# Side-chain changes in a minibinder against a thioredoxin-dependent peroxiredoxin

Target sequence: MASTPDLGVPAPDFTLPGIVLSGTEVERRDFTLSAHRGKPIVLAFYPGDDTPVCTKQMCAYNNELEKFADIGAEVWGISPQDLDSHEKFAQRHGLQQPLLADPAKTVIQQYGVGLKALGLKRSVFLVDAEGVLRWKHVATLGLKFQSVDTLTAQIAALA

Starting binder sequence: NNHRIFSPEERRRVREFMREGYKEEGPENVTDKDIDQIIIIYGMEDYADDFKKIAKEVKEEMLQ

Computed backbone of the complex, before any changes:
């Protein structure tokens, strides 16, 4: 059974395709974690597009993206659904954070949050500006998500 | 439409999943509505009846 990465070590690197909604336009591009040094990144693994808890989570983060930007941080959503699904999810809810697709669950497995037959555990990983994993939260049942206030407090604690 | 049964191997994994989840949340804090949400979150609608049975069994074992 794969475990989640340890705090204080480099977060596993990856490249995943993703989408970004800007206004009404969707851009598809690759996202490589190591290409984004210099700022903290919140990696938000969520089980599925358009499910109630995932929608509430992604909308809550979307509503506060300026707050993350003000403290120099980014938020990336990651799930196994493909880019077509992510585009529809983003367009339906106005989500402007990147949504990355991991249909092979390779990165989900790297981060130790995979569930055989069930997909993945809702989880958040805070990667600092040097690429080091500094905080994480894994919710096996996926009933609750980490609030913006919790995430921004953890980012502030990096100082 | 909700009547599929997990295989023995799948049942073992579902039991482990629920035991770990109840340990995190406290078994008494996971309501029937929460179980319904888990079914939706993880796309288990075809197994809903069997999942509810398993979740109940695990909760009872942990509250003993």
């Amino acid at each position: 059974m794969a475990s989640t990465p340890d705090l204080g070590v480099p977060a596993p690197d990856f490249t995943l395709p993703g989408i970004v909604l800007s206004g009404t336009e969707v851009e598809r591009r690759d996202f490589t974690l190591s290409a984004h040094r210099g700022k903290p990144i919140v990696l938000a693994f969520y089980p599925g597009d358009d499910t109630p808890v995932c929608t509430k989570q992604m909308c809550a983060y979307n509503n506060e993206l300026e707050k993350f930007a003000d403290i120099g941080a980014e938020v990336w959503g990651i799930s196994p659904q493909d880019l077509d699904s992510h585009e529809k999810f983003a367009q339906r809810h106005g989500l402007q954070q990147p949504l990355l697709a991991d249909p092979a669950k390779t990165v989900i497995q790297q981060y130790g949050v995979g569930l055989k037959a069930l997909g993945l555990k809702r989880s958040v990983f805070l990667v600092d500006a040097e690429g080091v994993l500094r905080w994480k939260h894994v919710a096996t049942l996926g009933l609750k998500f980490q609030s913006v206030d919790t995430l921004t407090a953890q980012i502030a604690a990096l100082a | 439409n909700n009547h599929r049964i997990f295989s023995p191997e799948e049942r073992r994994r579902v039991r482990e999943f629920m035991r770990e989840g109840y340990k995190e949340e406290g078994p008494e804090n996971v309501t029937d509505k929460d179980i319904d949400q888990i079914i939706i979150i993880y796309g288990m609608e075809d197994y809903a009846d069997d999942f509810k049975k398993i979740a109940k069994e695990v909760k009872e074992e942990m509250l003993q």

The target was a thioredoxin-dependent peroxiredoxin from the Terrabacteria group, and the binder was a helical protein of 64 residues. The site consisted mostly of target loops: Leu115 to Lys121, Thr140 to Leu143, and the region around Pro47 and Thr51. The starting binder met it mainly with its first two helices. All structures and outcomes described here are computed predictions, with no affinity measurements behind them.

## Binder position 42 and the target loops

Round 1 tested Y42W. Tyr42, on the binder's second helix, packed against target Pro47, Leu115, Leu118 and Leu141 and hydrogen-bonded to the backbone of Leu120 and Thr140. The change was predicted to destabilize the complex. The variant could not be placed on the target with confidence, possibly because the larger indole ring did not fit between the loops.

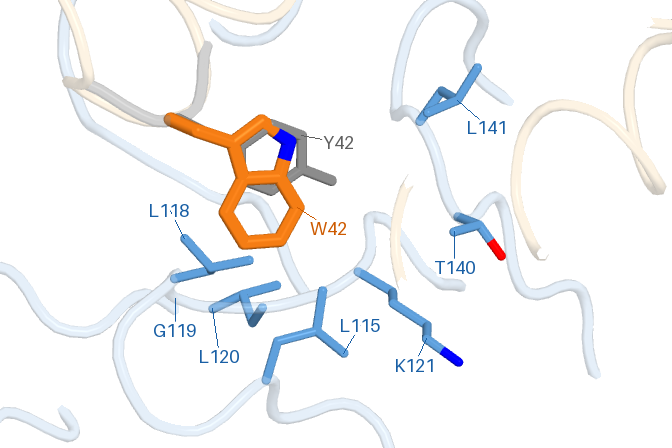
Y42W beside target Leu115, Leu118, Leu120, Thr140 and Leu141, with the old side chain in gray, the new one in orange and target residues in blue. Each close-up shows one of several predicted models, with close polar atoms joined by dashes; the discussion ignores those that don't recur across predictions.

Round 2 replaced the same tyrosine, with its ring packing and backbone hydrogen bonds, through Y42K. The modelled interface improved greatly, and this became the best design so far. Lys42 hydrogen-bonded to the backbone of target Leu118 and Leu120. Elsewhere, binder Val14 gained contact with Leu118, Val30 with Leu141 and Gln37 with Val53. A slender, flexible donor may have reached the loop's carbonyls while letting the binder settle more closely than a ring allowed.

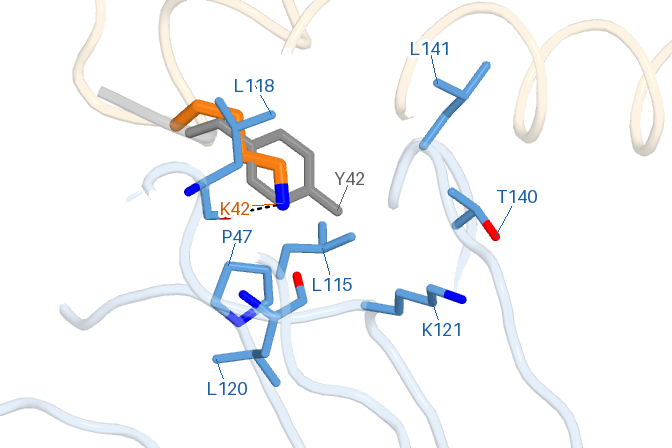
Y42K with target Pro47, Leu115, Leu118, Leu120 and Leu141.

## Contacts around target Thr140 and Leu141

Round 3 introduced V30A in the loop between the binder's first two helices, where Val30 rested against target Leu141. The variant was predicted to bind much worse. No reliable binding arrangement emerged; alanine was probably too short to cover the leucine.

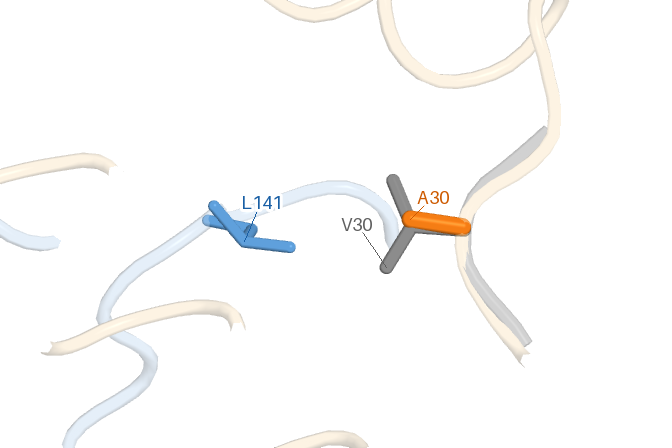
V30A next to target Leu141.

In round 4 the change was E24L. Glu24, on the binder's first helix, lay against target Thr140 and hydrogen-bonded to both its side chain and its backbone. The variant was far inferior by the score. Its position on the target was uncertain, and leucine has no group that could replace those hydrogen bonds.

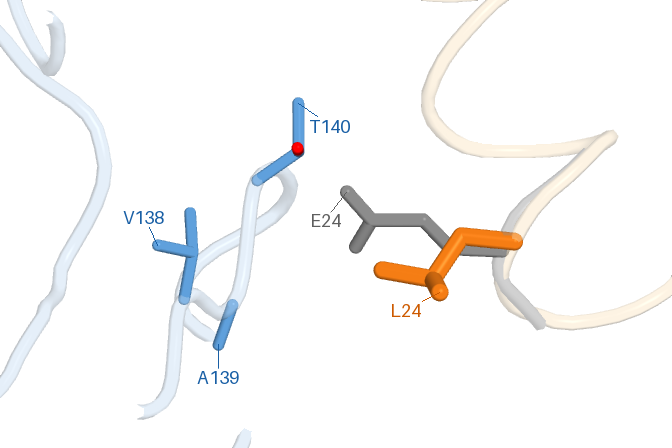
E24L, laid onto the earlier design's pose, with target Val138, Ala139 and Thr140.

Round 5 tried E24M at the same partner of Thr140. This was also predicted to destabilize the complex severely. Again the model found no dependable placement. Since methionine is unbranched and flexible, the two results suggested that the carboxylate's hydrogen bonding mattered more than side-chain shape, and Glu24 was kept.

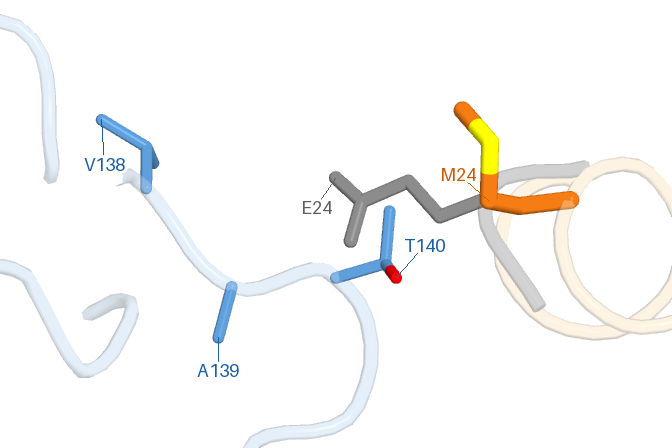
E24M near target Val138, Ala139 and Thr140.

## The target loop from Leu115 to Lys121

Round 6 made R13I on the binder's first helix. Arg13 touched target Lys116, bringing like charges close together. Predicted binding was essentially unchanged, and the change was not retained. Ile13 contacted Lys116 and Leu118, binder Glu9 formed a salt bridge with Lys116, and Lys42 packed on Leu118. However, the Val14 contact with Leu118 and the Gln37 contact with Val53 disappeared, so gains and losses may have cancelled.

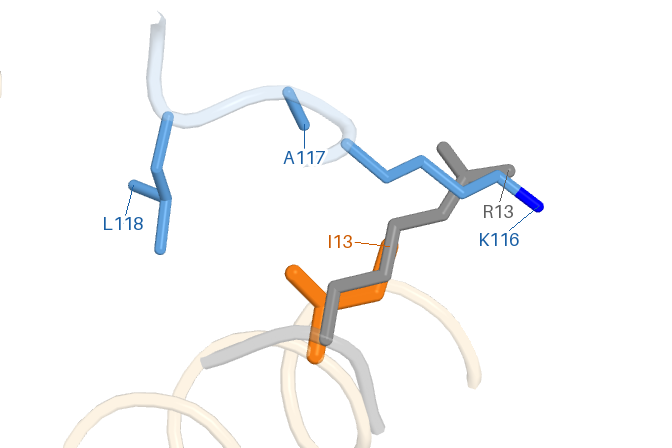
R13I alongside target Lys116, Ala117 and Leu118.

Round 7 tested K42Q, replacing the binder lysine that hydrogen-bonded to the backbone of target Leu118 and Leu120. The variant was superior by the score and became the best design so far. Gln42 packed against Leu118 and hydrogen-bonded to the backbone of Gly119 and Leu120. Binder Glu10 and Arg13 reached Ala117 and Ile40 reached Thr51, while Gln37 lost its packing on Val53. An amide can both donate and accept hydrogen bonds, and may have suited this backbone without the cost of burying a charge.

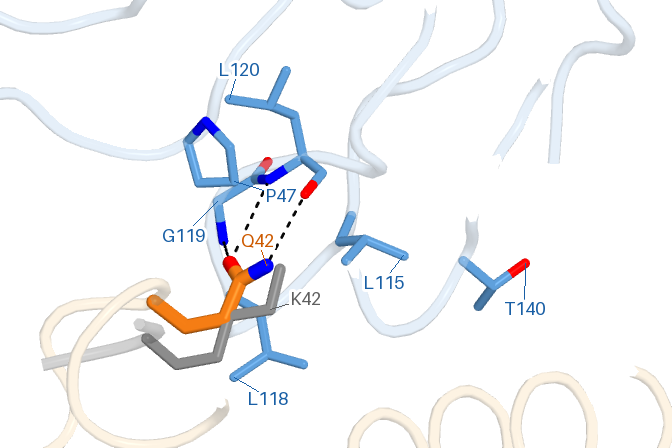
K42Q with target Leu115, Leu118, Gly119 and Leu120.

## The leucine-rich surface and its polar border

Round 8 combined M18D + D34F + Q37I + M44F. Binder Met18, on the first helix, packed against target Leu141. On the second helix, Asp34 touched Leu143 and Gln37 only grazed Val53 and Leu143, while Met44 in the following loop contacted Leu118. The modelled interface deteriorated sharply. The variant had no trustworthy docked structure. A carboxylate against Leu141 was one plausible cause and crowding by the new rings another, but no single change could be blamed.

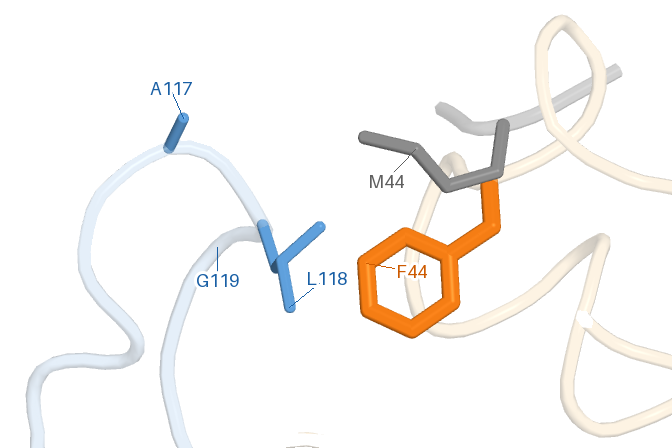
M44F near target Ala117, Leu118 and Gly119.

Round 9 examined E20Y. Glu20, on the binder's first helix, formed a salt bridge with target Lys121 and both packed against and hydrogen-bonded to Thr140. Predicted binding became much worse. Tyr20 touched only target Met1, which apparently did not compensate for losing the charge pair and the hydrogen bond.

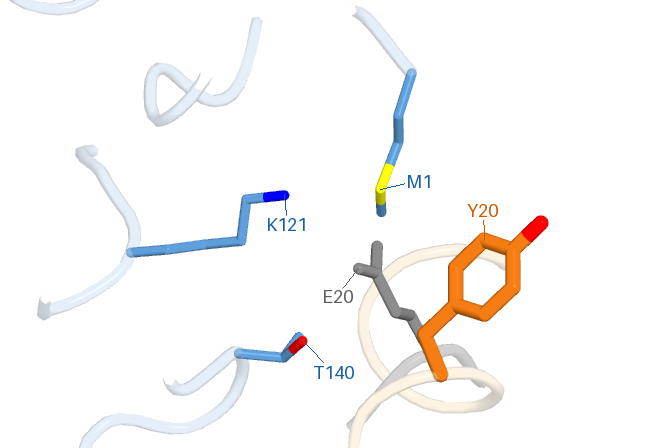
E20Y with target Met1, Lys121 and Thr140.

In round 10, F17L altered the first-helix residue that lay among target Leu115, Leu118, Thr140 and Leu141. The change was predicted to destabilize the complex greatly. Leu17 kept the other partners but no longer reached Leu141. Binder Arg13 also lost Ala117, although Gln42 gained Pro47. The broad phenyl ring was probably needed to span the two target loops.

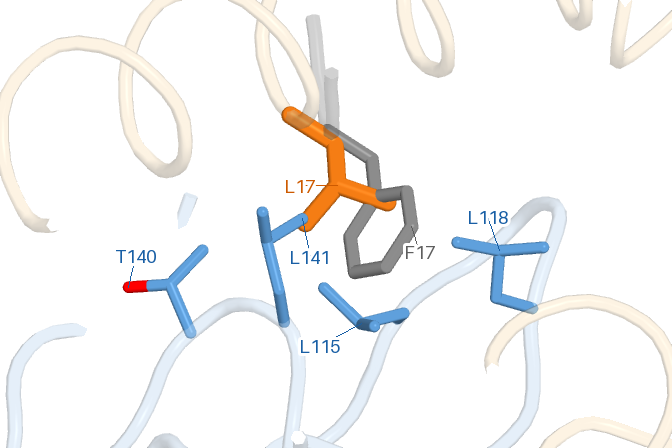
F17L among target Leu115, Leu118, Thr140 and Leu141.

Round 11 tested Q42M, at the binder glutamine that packed on target Leu118 and hydrogen-bonded to the backbone of Gly119 and Leu120. By the score, the variant was far inferior. Met42 still touched Leu118 but made no hydrogen bonds, and the contacts of binder Glu10 and Arg13 with Ala117 and of Ile40 with Thr51 were lost. Taken with the tyrosine, tryptophan and lysine results, this implied that the position needed both a slim shape and a polar tip.

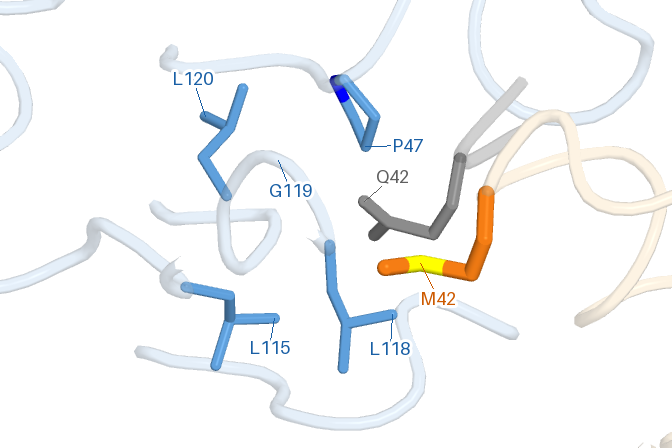
Q42M beside target Leu118, Gly119 and Leu120.

## The second helix and target Leu141 to Leu143

Round 12 made I38V, shortening a second-helix side chain that packed against target Leu141 and Leu143. The modelled interface neither improved nor deteriorated appreciably, and the best design so far stayed in place. Val38 touched the same leucines, so the extra carbon of isoleucine seemed dispensable.

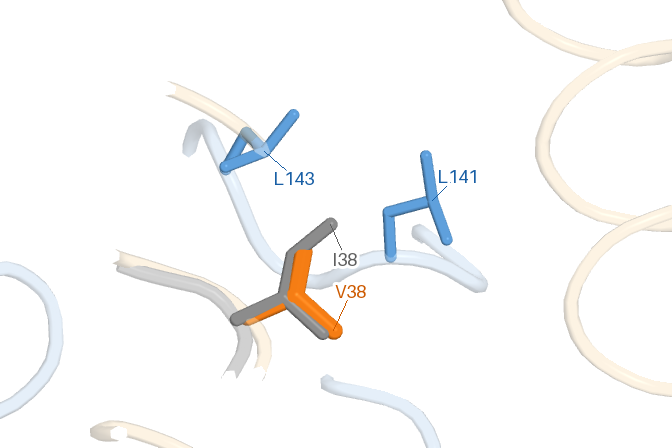
I38V against target Leu141 and Leu143.

Round 13 combined R13N + I38V + I41Q + M44K. Binder Arg13 touched target Lys116 and Ala117, Ile38 lay against Leu141 and Leu143, Ile41 on the second helix packed on Pro47, and Met44 contacted Leu118. The set was predicted to stabilize the complex, and it was carried forward as the best design so far.

Gln41 kept Pro47, added Thr51, and hydrogen-bonded to target Arg122 and the backbone of Leu141 and Gly142. Asn13 touched Lys116 without the like-charge pairing. Val38 and Lys44 kept their predecessors' partners, and Phe51 on the binder's third helix reached Leu118. The new hydrogen bonds offered a plausible explanation, but only I38V had been tried alone, so the gain belonged to the set as a whole.

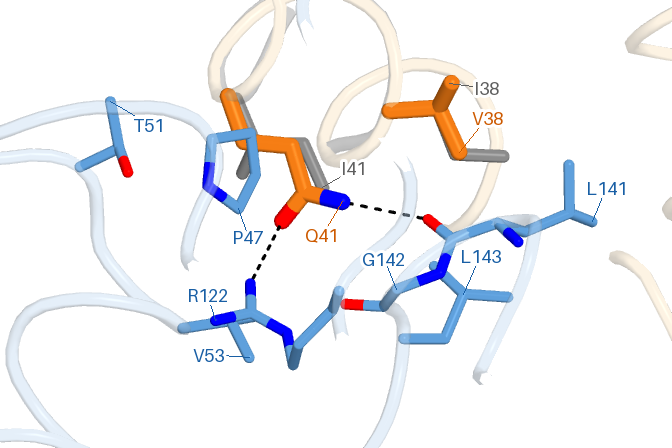
I41Q and I38V with target Pro47, Thr51, Arg122, Leu141, Gly142 and Leu143.

Round 14 applied V38I to this design, where binder Val38 rested on target Leu141 and Leu143. Predicted stability stayed about level, and valine was kept. Ile38 made the same contacts, further evidence that either branched side chain sufficed and that I38V had contributed little in round 13.

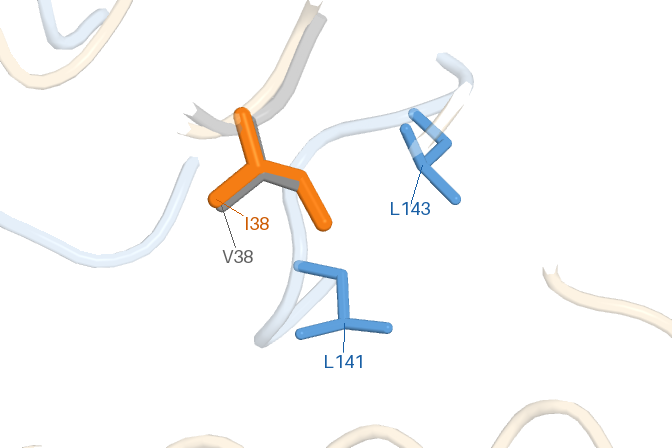
V38I against target Leu141 and Leu143.

Round 15 tested V30I at the binder loop residue that covered target Leu141. The variant was comparable by the score and was not adopted. Ile30 maintained the contact. Together with the alanine result, this suggested that valine supplied enough nonpolar bulk and that slightly more added nothing.

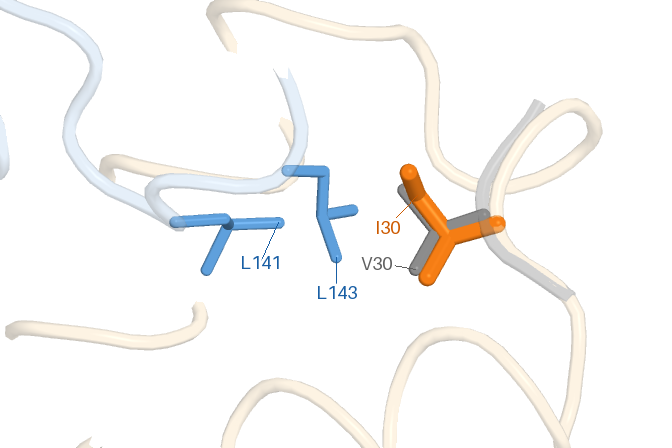
V30I near target Leu141 and Leu143.

## The first helix beside target Lys116 and Ala117

Round 16 introduced E10A near the start of the binder's first helix, where Glu10 packed against target Ala117. The variant was predicted to bind about as well, and Glu10 remained. Ala10 hardly reached Ala117, indicating that this peripheral contact probably contributed little.

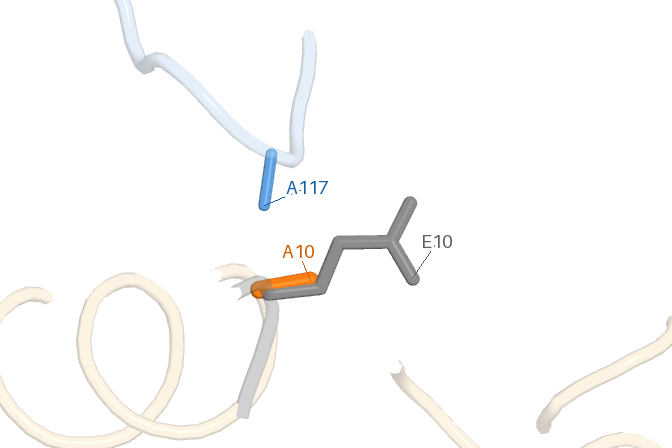
E10A next to target Ala117.

In round 17, N13L replaced the binder asparagine that touched target Lys116. The modelled interface was about as good as before, and Asn13 was kept. Leu13 contacted Ala117 instead. As with R13I, exchanging one edge contact for another appeared to matter little.

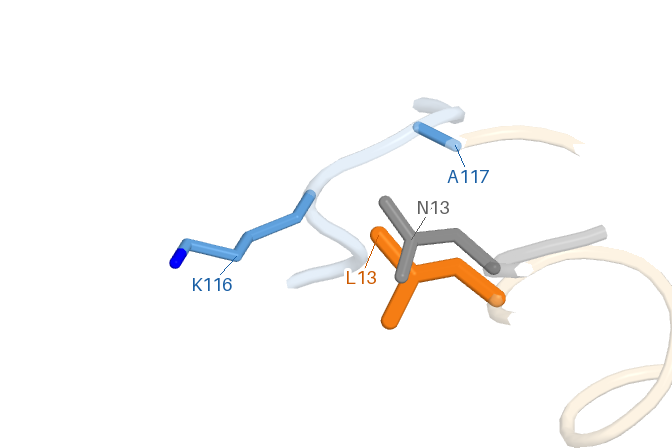
N13L with target Lys116 and Ala117.

## The resulting interface

The best design overall came from round 13 and differed from the start by R13N + I38V + Y42Q + I41Q + M44K. It was predicted to bind far better than the starting binder, and its interface was modelled with confidence.

Final binder sequence: NNHRIFSPEERRNVREFMREGYKEEGPENVTDKDIDQVIIQQGKEDYADDFKKIAKEVKEEMLQ

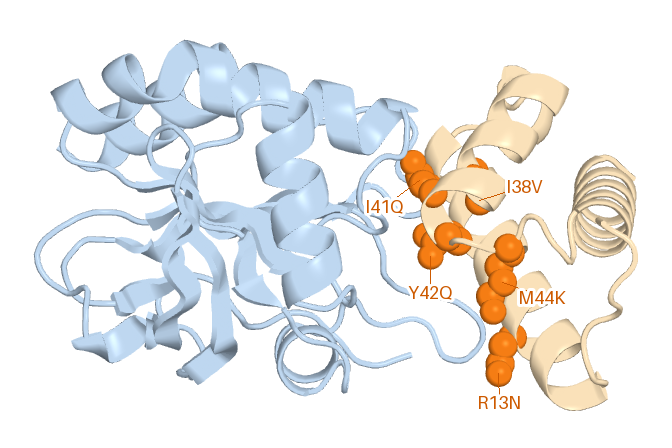
The whole final complex, with the target in pale blue, the binder in pale orange and side chains that differ from the start as orange spheres.

The predictions favored nonpolar cover for the target's leucines. Binder position 17 called for the reach of phenylalanine across Leu115, Leu118 and Leu141, while valine or isoleucine served equally at positions 30 and 38. Around this core, they favored well-placed polar groups: glutamate at position 20 for target Lys121 and Thr140, glutamate at 24 for Thr140, and a slim hydrogen-bonding residue at 42, preferably glutamine, for the backbone of Gly119 and Leu120. Glutamine at 41, facing Arg122 and the backbone of Leu141 and Gly142, was supported only as part of a combination. Positions 10 and 13 tolerated the replacements tried.

The predictions argued against aromatic rings or methionine at position 42, smaller side chains at 17 or 30, and hydrophobic or aromatic replacements for the glutamates at 20 and 24.